# Designing a nanobody against a bacterial HPt domain

A histidine marks one edge of the site on this target, a bacterial HPt domain-containing protein. From there the largely helical surface runs across a patch of leucines to a row of acidic side chains.

The target sequence is: MDFQALADNLGFDLEEFKELVELFVDTGTADLNSVFSAIEEKDADKATKAVHSLKGASGNLGFMEVHQIAKKMEIDARNNRLEEISEPAKLIREKLKAISDQLNG

The starting nanobody sequence is: QVQLAETGGGLVQPGGARTLSCAASESTDGIYATGWYRQAPGKPRELVAEIFRSGRTGYGDSLKGRFTISRDNAANTVNLQMNNLAPEDTALYYCNARTLDYRGFGDYWGQGTQVTVSS

Folding the sequences together gives this model.
Amino acid sequence: MDFQALADNLGFDLEEFKELVELFVDTGTADLNSVFSAIEEKDADKATKAVHSLKGASGNLGFMEVHQIAKKMEIDARNNRLEEISEPAKLIREKLKAISDQLNG
Amino acid sequence: QVQLAETGGGLVQPGGARTLSCAASESTDGIYATGWYRQAPGKPRELVAEIFRSGRTGYGDSLKGRFTISRDNAANTVNLQMNNLAPEDTALYYCNARTLDYRGFGDYWGQGTQVTVSS
């Protein structure tokens, strides 16, 4: 992921963009924890809200792979298809880890 | 969504010191930067100091060394320590919070607290 290019597209200098990325990783991780909890609890509304948050934040920062995954997950969660969102949630977790590793590298 | 409350303003003598505090409401999870700005009569609002989620700080050009911004996590405040105050520091001091959440980017301001430096 090219943080400099993403920052330029949004009009942030790189250091400020990295602050936004740190926030995104932290809140996105919390959102994913809520998704997994919602799956266990069979709570589609909770899952929908957590995925909606991920979708919005990822889109705002230009993390479009995460955004597209979350977009489909939101549809599935809204339609109470919680069995369909577990594997996509794990994939987003992997992508957040990759983003976090790049932030710290 | 984010409500900011400034405290610590008032009258101070030249050469004196003062600490301003900014408390943010329950919506702190989306804040990535908190800052202090000031506006003297007839002048544009200017950055005094800012602190980012990572702890990185920034200062207005003429204010480095006299002013220090810090975060008090126990009190959930962002504080501005101002030292060696002079009449030109007289201004309305505003807390600012910059945010990002699912709805987009936000920019929030407190009502301000007056600092007046006089003999």
């Amino acid at each position: 992921m090219d943080f400099q290019a993403l920052a330029d597209n949004l009009g942030f200098d790189l250091e400020e963009f990295k602050e936004l990325v740190e926030l995104f990783v932290d809140t996105g991780t919390a959102d994913l924890n809520s998704v997994f909890s919602a799956i266990e609890e069979k709570d589609a509304d909770k899952a929908t809200k957590a995925v909606h948050s991920l979708k919005g934040a990822s889109g705002n920062l230009g993390f479009m792979e995460v955004h597209q995954i979350a977009k489909k997950m939101e549809i599935d969660a809204r339609n109470n298809r919680l069995e369909e969102i577990s594997e996509p949630a794990k994939l987003i977790r992997e992508k957040l880890k990759a983003i976090s590793d790049q932030l710290n590298g | 969504q984010v409500q900011l409350a400034e405290t610590g303003g008032g009258l101070v003598q030249p050469g004196g010191a003062r600490t301003l505090s900014c408390a943010a409401s329950e919506s702190t999870d989306g804040i990535y930067a908190t800052g202090w700005y000031r506006q003297a009569p007839g002048k544009p609002r200017e950055l005094v100091a800012e602190i980012f989620r990572s702890g990185r700080t920034g200062y207005g050009d003429s204010l480095k060394g006299r002013f220090t911004i810090s975060r008090d996590n126990a009190a959930n405040t962002v504080n501005l320590q101002m030292n060696n105050l002079a009449p030109e520091d007289t201004a309305l001091y505003y807390c600012n919070a910059r945010t990002l959440d699912y709805r987009g980017f936000g920019d929030y301001w407190g009502q301000g607290t007056q600092v007046t430096v006089s003999s």

Residues are numbered sequentially along each chain, without an antibody numbering scheme. All structures here are models, and every effect on binding is a computed judgement of the predicted interface, not a measurement. Each variant is built on the best design so far and compared with it, and only substitutions that improve it are carried forward.

## The helical face beneath CDR1 and CDR3

Q: What does Tyr102Phe do in the binder's CDR3?

A: The modelled interface is essentially unchanged. Both rings lie against the target's His52, Ser53 and Gly56, and the backbone keeps its hydrogen bond to target Asn60. The hydroxyl appears dispensable.

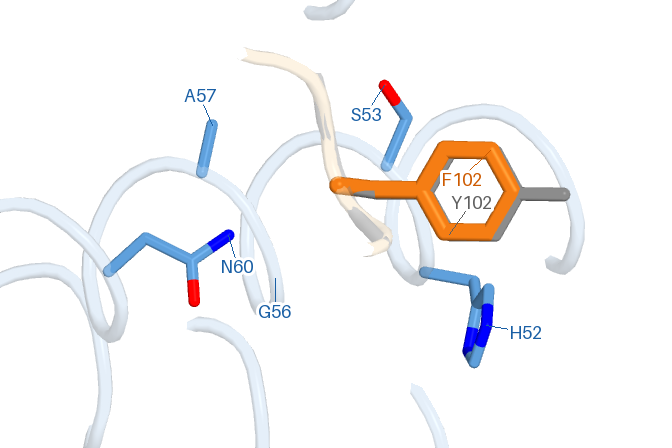
Tyr102Phe beside target His52, Ser53, Gly56, Ala57 and Asn60, with the old side chain gray, the new one orange and target residues blue. Throughout, dashed lines are the polar contacts of just the one model drawn; the text counts only contacts that most of the models share.

Q: How does Tyr32Asn fare in CDR1?

A: The modelled interface deteriorates. Tyrosine hydrogen-bonds to target Glu16 and rests against it and Leu20, whereas the shorter asparagine meets Glu19 and Leu20 without that bond. Binder Phe105 gains contact with target Leu10 and Leu61, but binder Tyr102 loses its backbone bond to Asn60. Either lost bond might contribute.

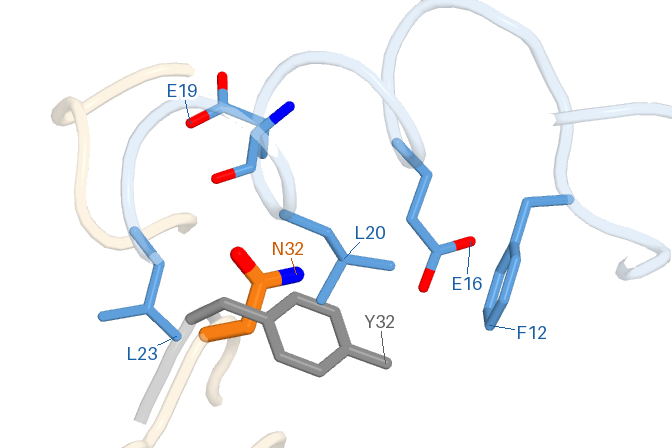
Tyr32Asn with target Phe12, Glu16, Glu19, Leu20 and Leu23.

Q: What comes of Tyr102Trp?

A: It makes little difference to the modelled interface. The larger ring keeps target His52 and Ser53 but leaves Gly56, and the backbone bond to Asn60 survives. This spot seems to accept aromatic rings of different sizes.

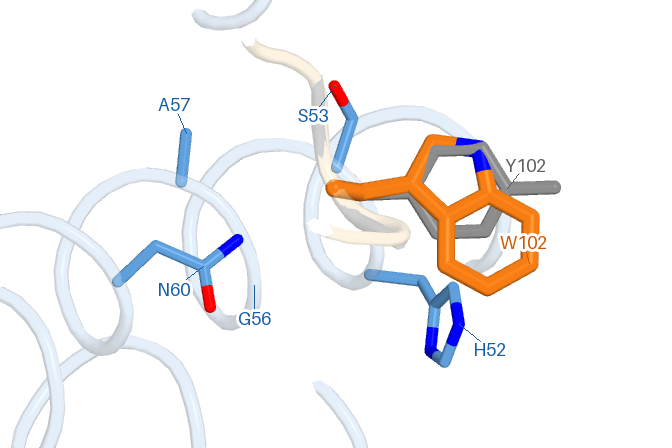
Tyr102Trp with target His52, Ser53, Gly56, Ala57 and Asn60.

Q: And Tyr32Ser?

A: The modelled interface holds steady. Serine gives up the bond to target Glu16 and only grazes Leu20 and Leu23, while binder Phe105 again picks up Leu10 and Leu61. Losing the Glu16 bond therefore cannot alone explain the asparagine result. Binder Tyr102 keeps its bond to Asn60 here, which may be the difference.

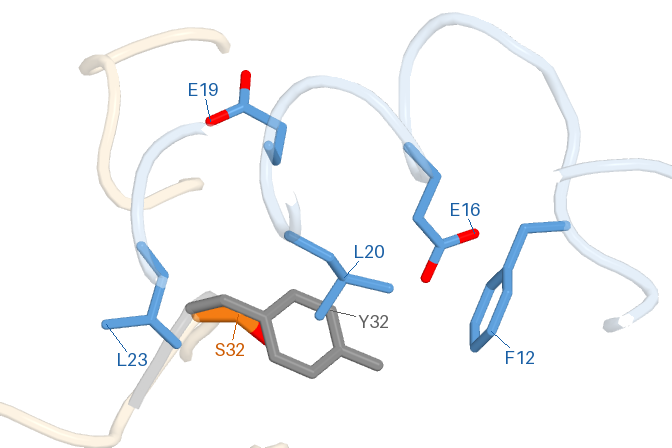
Tyr32Ser with target Phe12, Glu16, Glu19, Leu20 and Leu23.

Q: What is the effect of Asp101Glu in CDR3?

A: The modelled interface stays level. Either acid bonds to target Asn60 through its backbone, which a longer side chain need not disturb. Nearby, binder Phe105 gains target Leu61, while binder Tyr102 slips off Ser53 and Gly56.

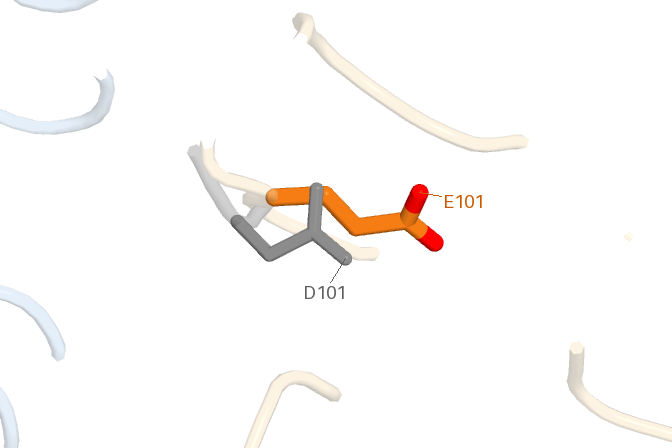
Asp101Glu, with no target residue near enough to draw.

Q: What happens with Phe105Leu in the same loop?

A: There is no appreciable change in the modelled interface. Leucine covers target Phe12 and Leu20 as phenylalanine does, suggesting that a nonpolar side chain suffices without a ring. Binder Leu100 loses touch with target Asn60, and binder Tyr102 with Gly56.

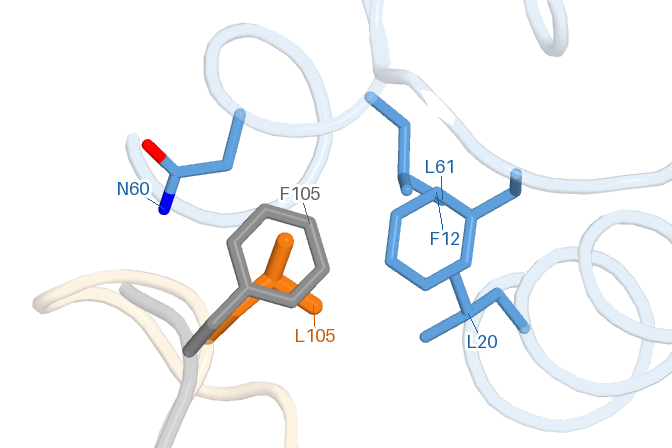
Phe105Leu with target Phe12, Leu20, Asn60 and Leu61.

## Around the target's Leu23 and glutamates

Q: How does Gly30Asn turn out in CDR1?

A: The modelled interface improves, and Asn30 is carried forward. Glycine and asparagine both just brush target Leu23, so the contacts do not explain the gain. Replacing a flexible glycine might steady the loop.

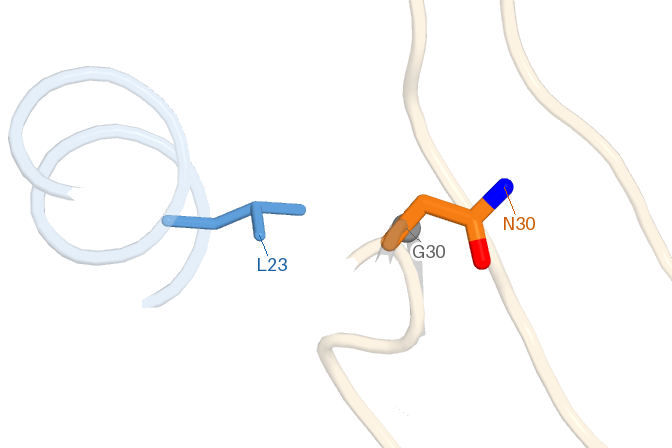
Gly30Asn beside target Leu23.

Q: What does Phe52Tyr do in CDR2?

A: It leaves the modelled interface much as it was. Both rings sit against target Glu16 and Glu19, and the added hydroxyl finds no hydrogen bond with either.

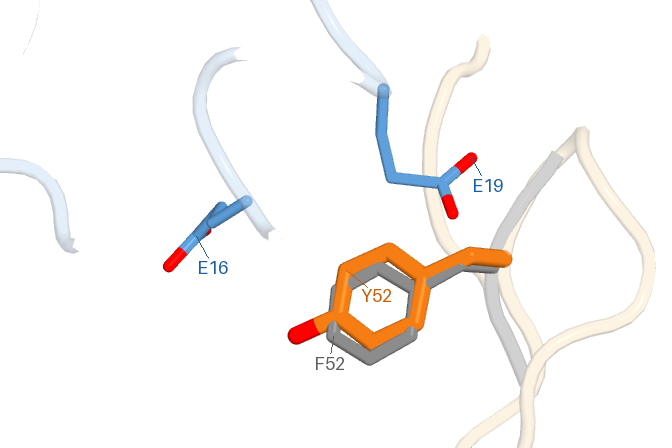
Phe52Tyr with target Glu16 and Glu19.

Q: What follows from Ala33Arg in CDR1?

A: This improves the modelled interface, so Arg33 joins Asn30 in the best design so far. Alanine has no consistent contact with the target, while arginine reaches just to the edge of its Glu16. No salt bridge appears, though a positive charge near this acidic stretch may help at a distance.

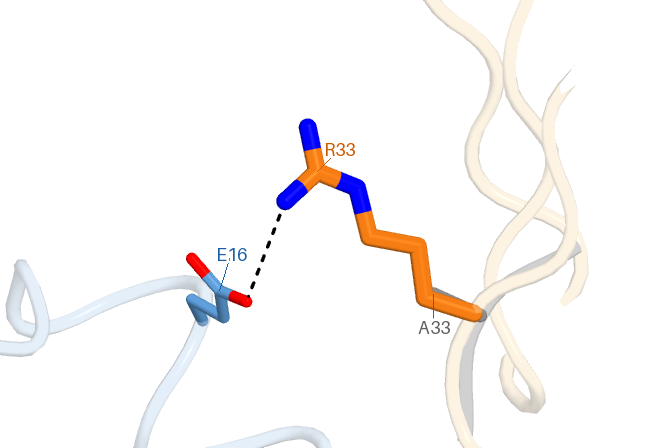
Ala33Arg beside target Glu16.

## The leucine patch and neighbouring Glu16

Q: What about Leu100Phe in CDR3?

A: The modelled interface improves, and Phe100 is kept. Leucine touches target Leu20, Asn60 and Leu61. Phenylalanine retains these and extends to Leu23 and Ala57, while binder Phe105 gains Leu61. The broader ring probably covers this largely hydrophobic patch more fully.

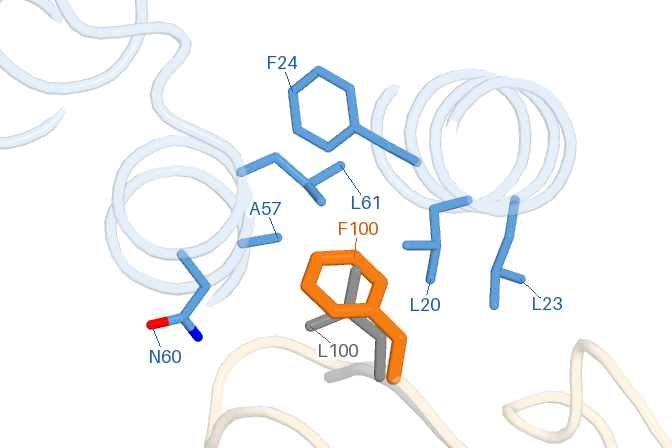
Leu100Phe with target Leu20, Leu23, Phe24, Ala57, Asn60 and Leu61.

Q: How does Arg98His fare in CDR3?

A: The modelled interface is about the same. Arginine forms a salt bridge with target Glu16, but the shorter, mostly neutral histidine has no lasting target contact. Binder Tyr32 also loses its bond to Glu16. These links seem dispensable in this design, although the contacts do not show why.

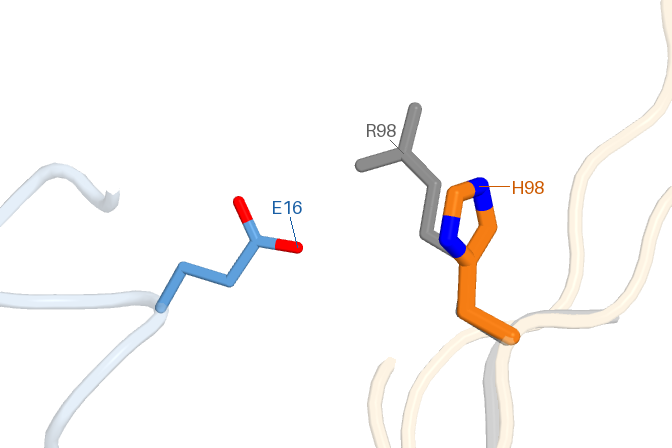
Arg98His beside target Glu16.

Q: What does Phe100Tyr bring?

A: The modelled interface neither improves nor deteriorates noticeably. Tyrosine keeps target Leu20, Leu23, Ala57 and Leu61, adds Phe24, and hydrogen-bonds to the backbone of Ala57. Its contact with Asn60 passes to binder Phe105. The new bond may merely repay the cost of taking a hydroxyl out of water.

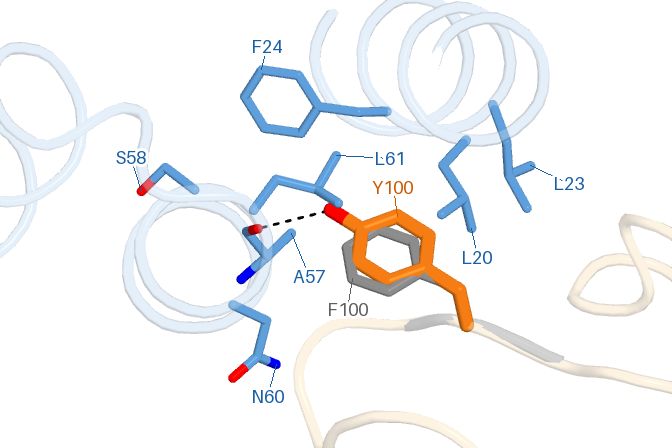
Phe100Tyr with target Leu20, Leu23, Phe24, Ala57, Ser58, Asn60 and Leu61.

## The edges of the site

Q: What happens with Arg103Asn in CDR3?

A: Little changes in the modelled interface. Both residues only skim target Asn60, so the positive charge seems to have no important partner here.

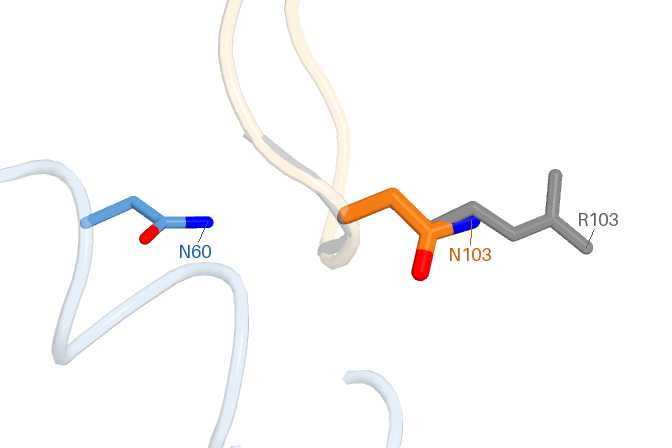
Arg103Asn beside target Asn60.

Q: And Asp29Asn in CDR1?

A: The modelled interface remains comparable. Acid and amide alike have only glancing contact with target Leu23, and removing this peripheral negative charge brings no evident benefit.

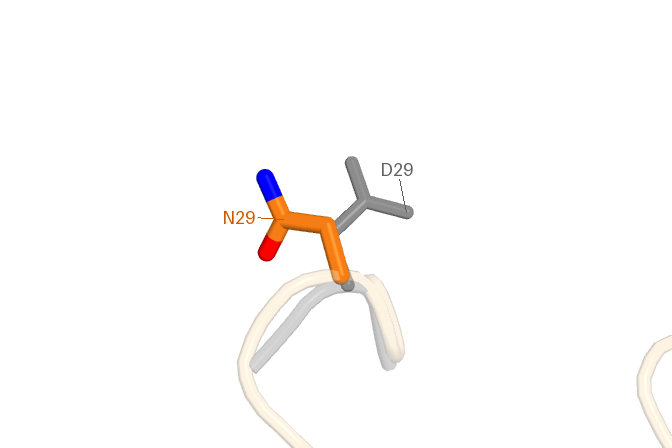
Asp29Asn, with no target residue close enough to show.

Q: How does Phe52Tyr fare with Arg33 and Phe100 now present?

A: Once again the modelled interface holds level. Binder Phe52 now touches only target Glu19. Tyrosine restores contact with Glu16, but still forms no hydrogen bond.

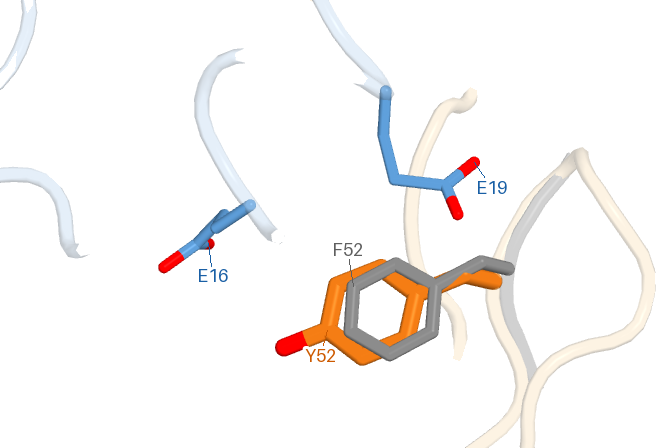
Phe52Tyr in the updated design, with target Glu16 and Glu19.

Q: What is the effect of Asp101Asn in CDR3?

A: The modelled interface shows no real shift. The backbone bond to target Asn60 persists, as it does with glutamate, suggesting that the main chain matters more here than the charge.

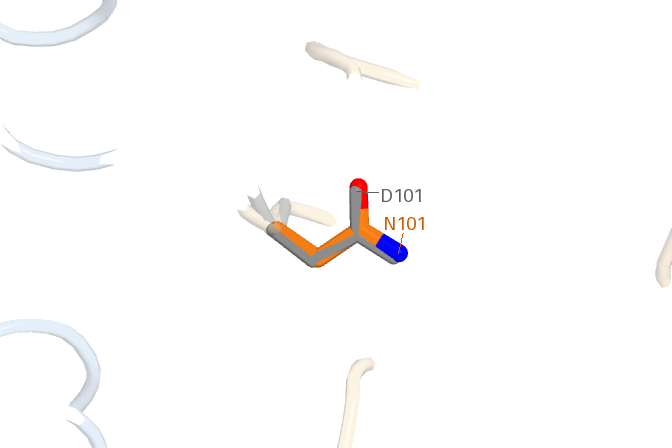
Asp101Asn, with no target residue within drawing range.

## What this target wants from a binder

The best design overall carries Gly30Asn + Ala33Arg + Leu100Phe. Its modelled interface is greatly improved over the start and is predicted with confidence, though real binding is unknown.

The final sequence is: QVQLAETGGGLVQPGGARTLSCAASESTDNIYRTGWYRQAPGKPRELVAEIFRSGRTGYGDSLKGRFTISRDNAANTVNLQMNNLAPEDTALYYCNARTFDYRGFGDYWGQGTQVTVSS

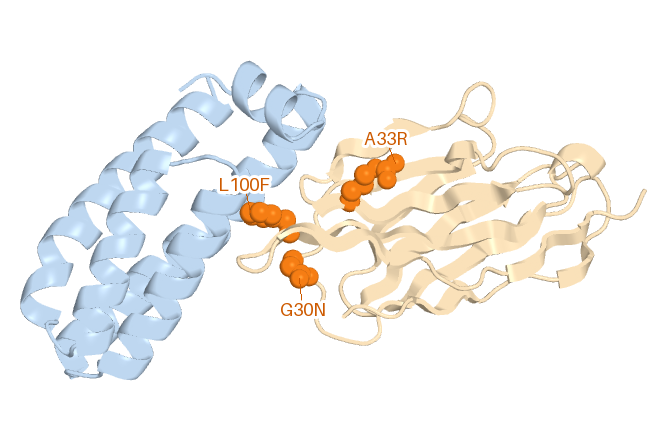
The final complex, with the target pale blue, the binder pale orange and the side chains that differ from the start as orange spheres.

At the centre, the predictions favor an aromatic residue at binder position 100, phenylalanine or tyrosine, over target Leu20, Leu23, Ala57 and Leu61. Beside it, phenylalanine or leucine at binder position 105 covers target Phe12 and Leu20. Any of the aromatic rings tried at binder position 102 suits target His52 and Ser53, while the backbones of binder positions 101 and 102 hold target Asn60.

Along the acidic stretch, the predictions favor arginine over alanine at binder position 33. Binder Arg53 pairs with target Asp26, and binder Ser54 and Arg56 engage Glu19, though no variant tests these residues. The links from binder Tyr32 and Arg98 to target Glu16 can be lost without evident cost. At the rim, asparagine is preferred to glycine at binder position 30, for reasons that remain uncertain.

The models argue against asparagine at binder position 32, and possibly against anything that unseats the CDR3 backbone from target Asn60. They offer no reward for adding hydroxyls at binder positions 52 and 100, or for removing the charges at 29, 101 and 103.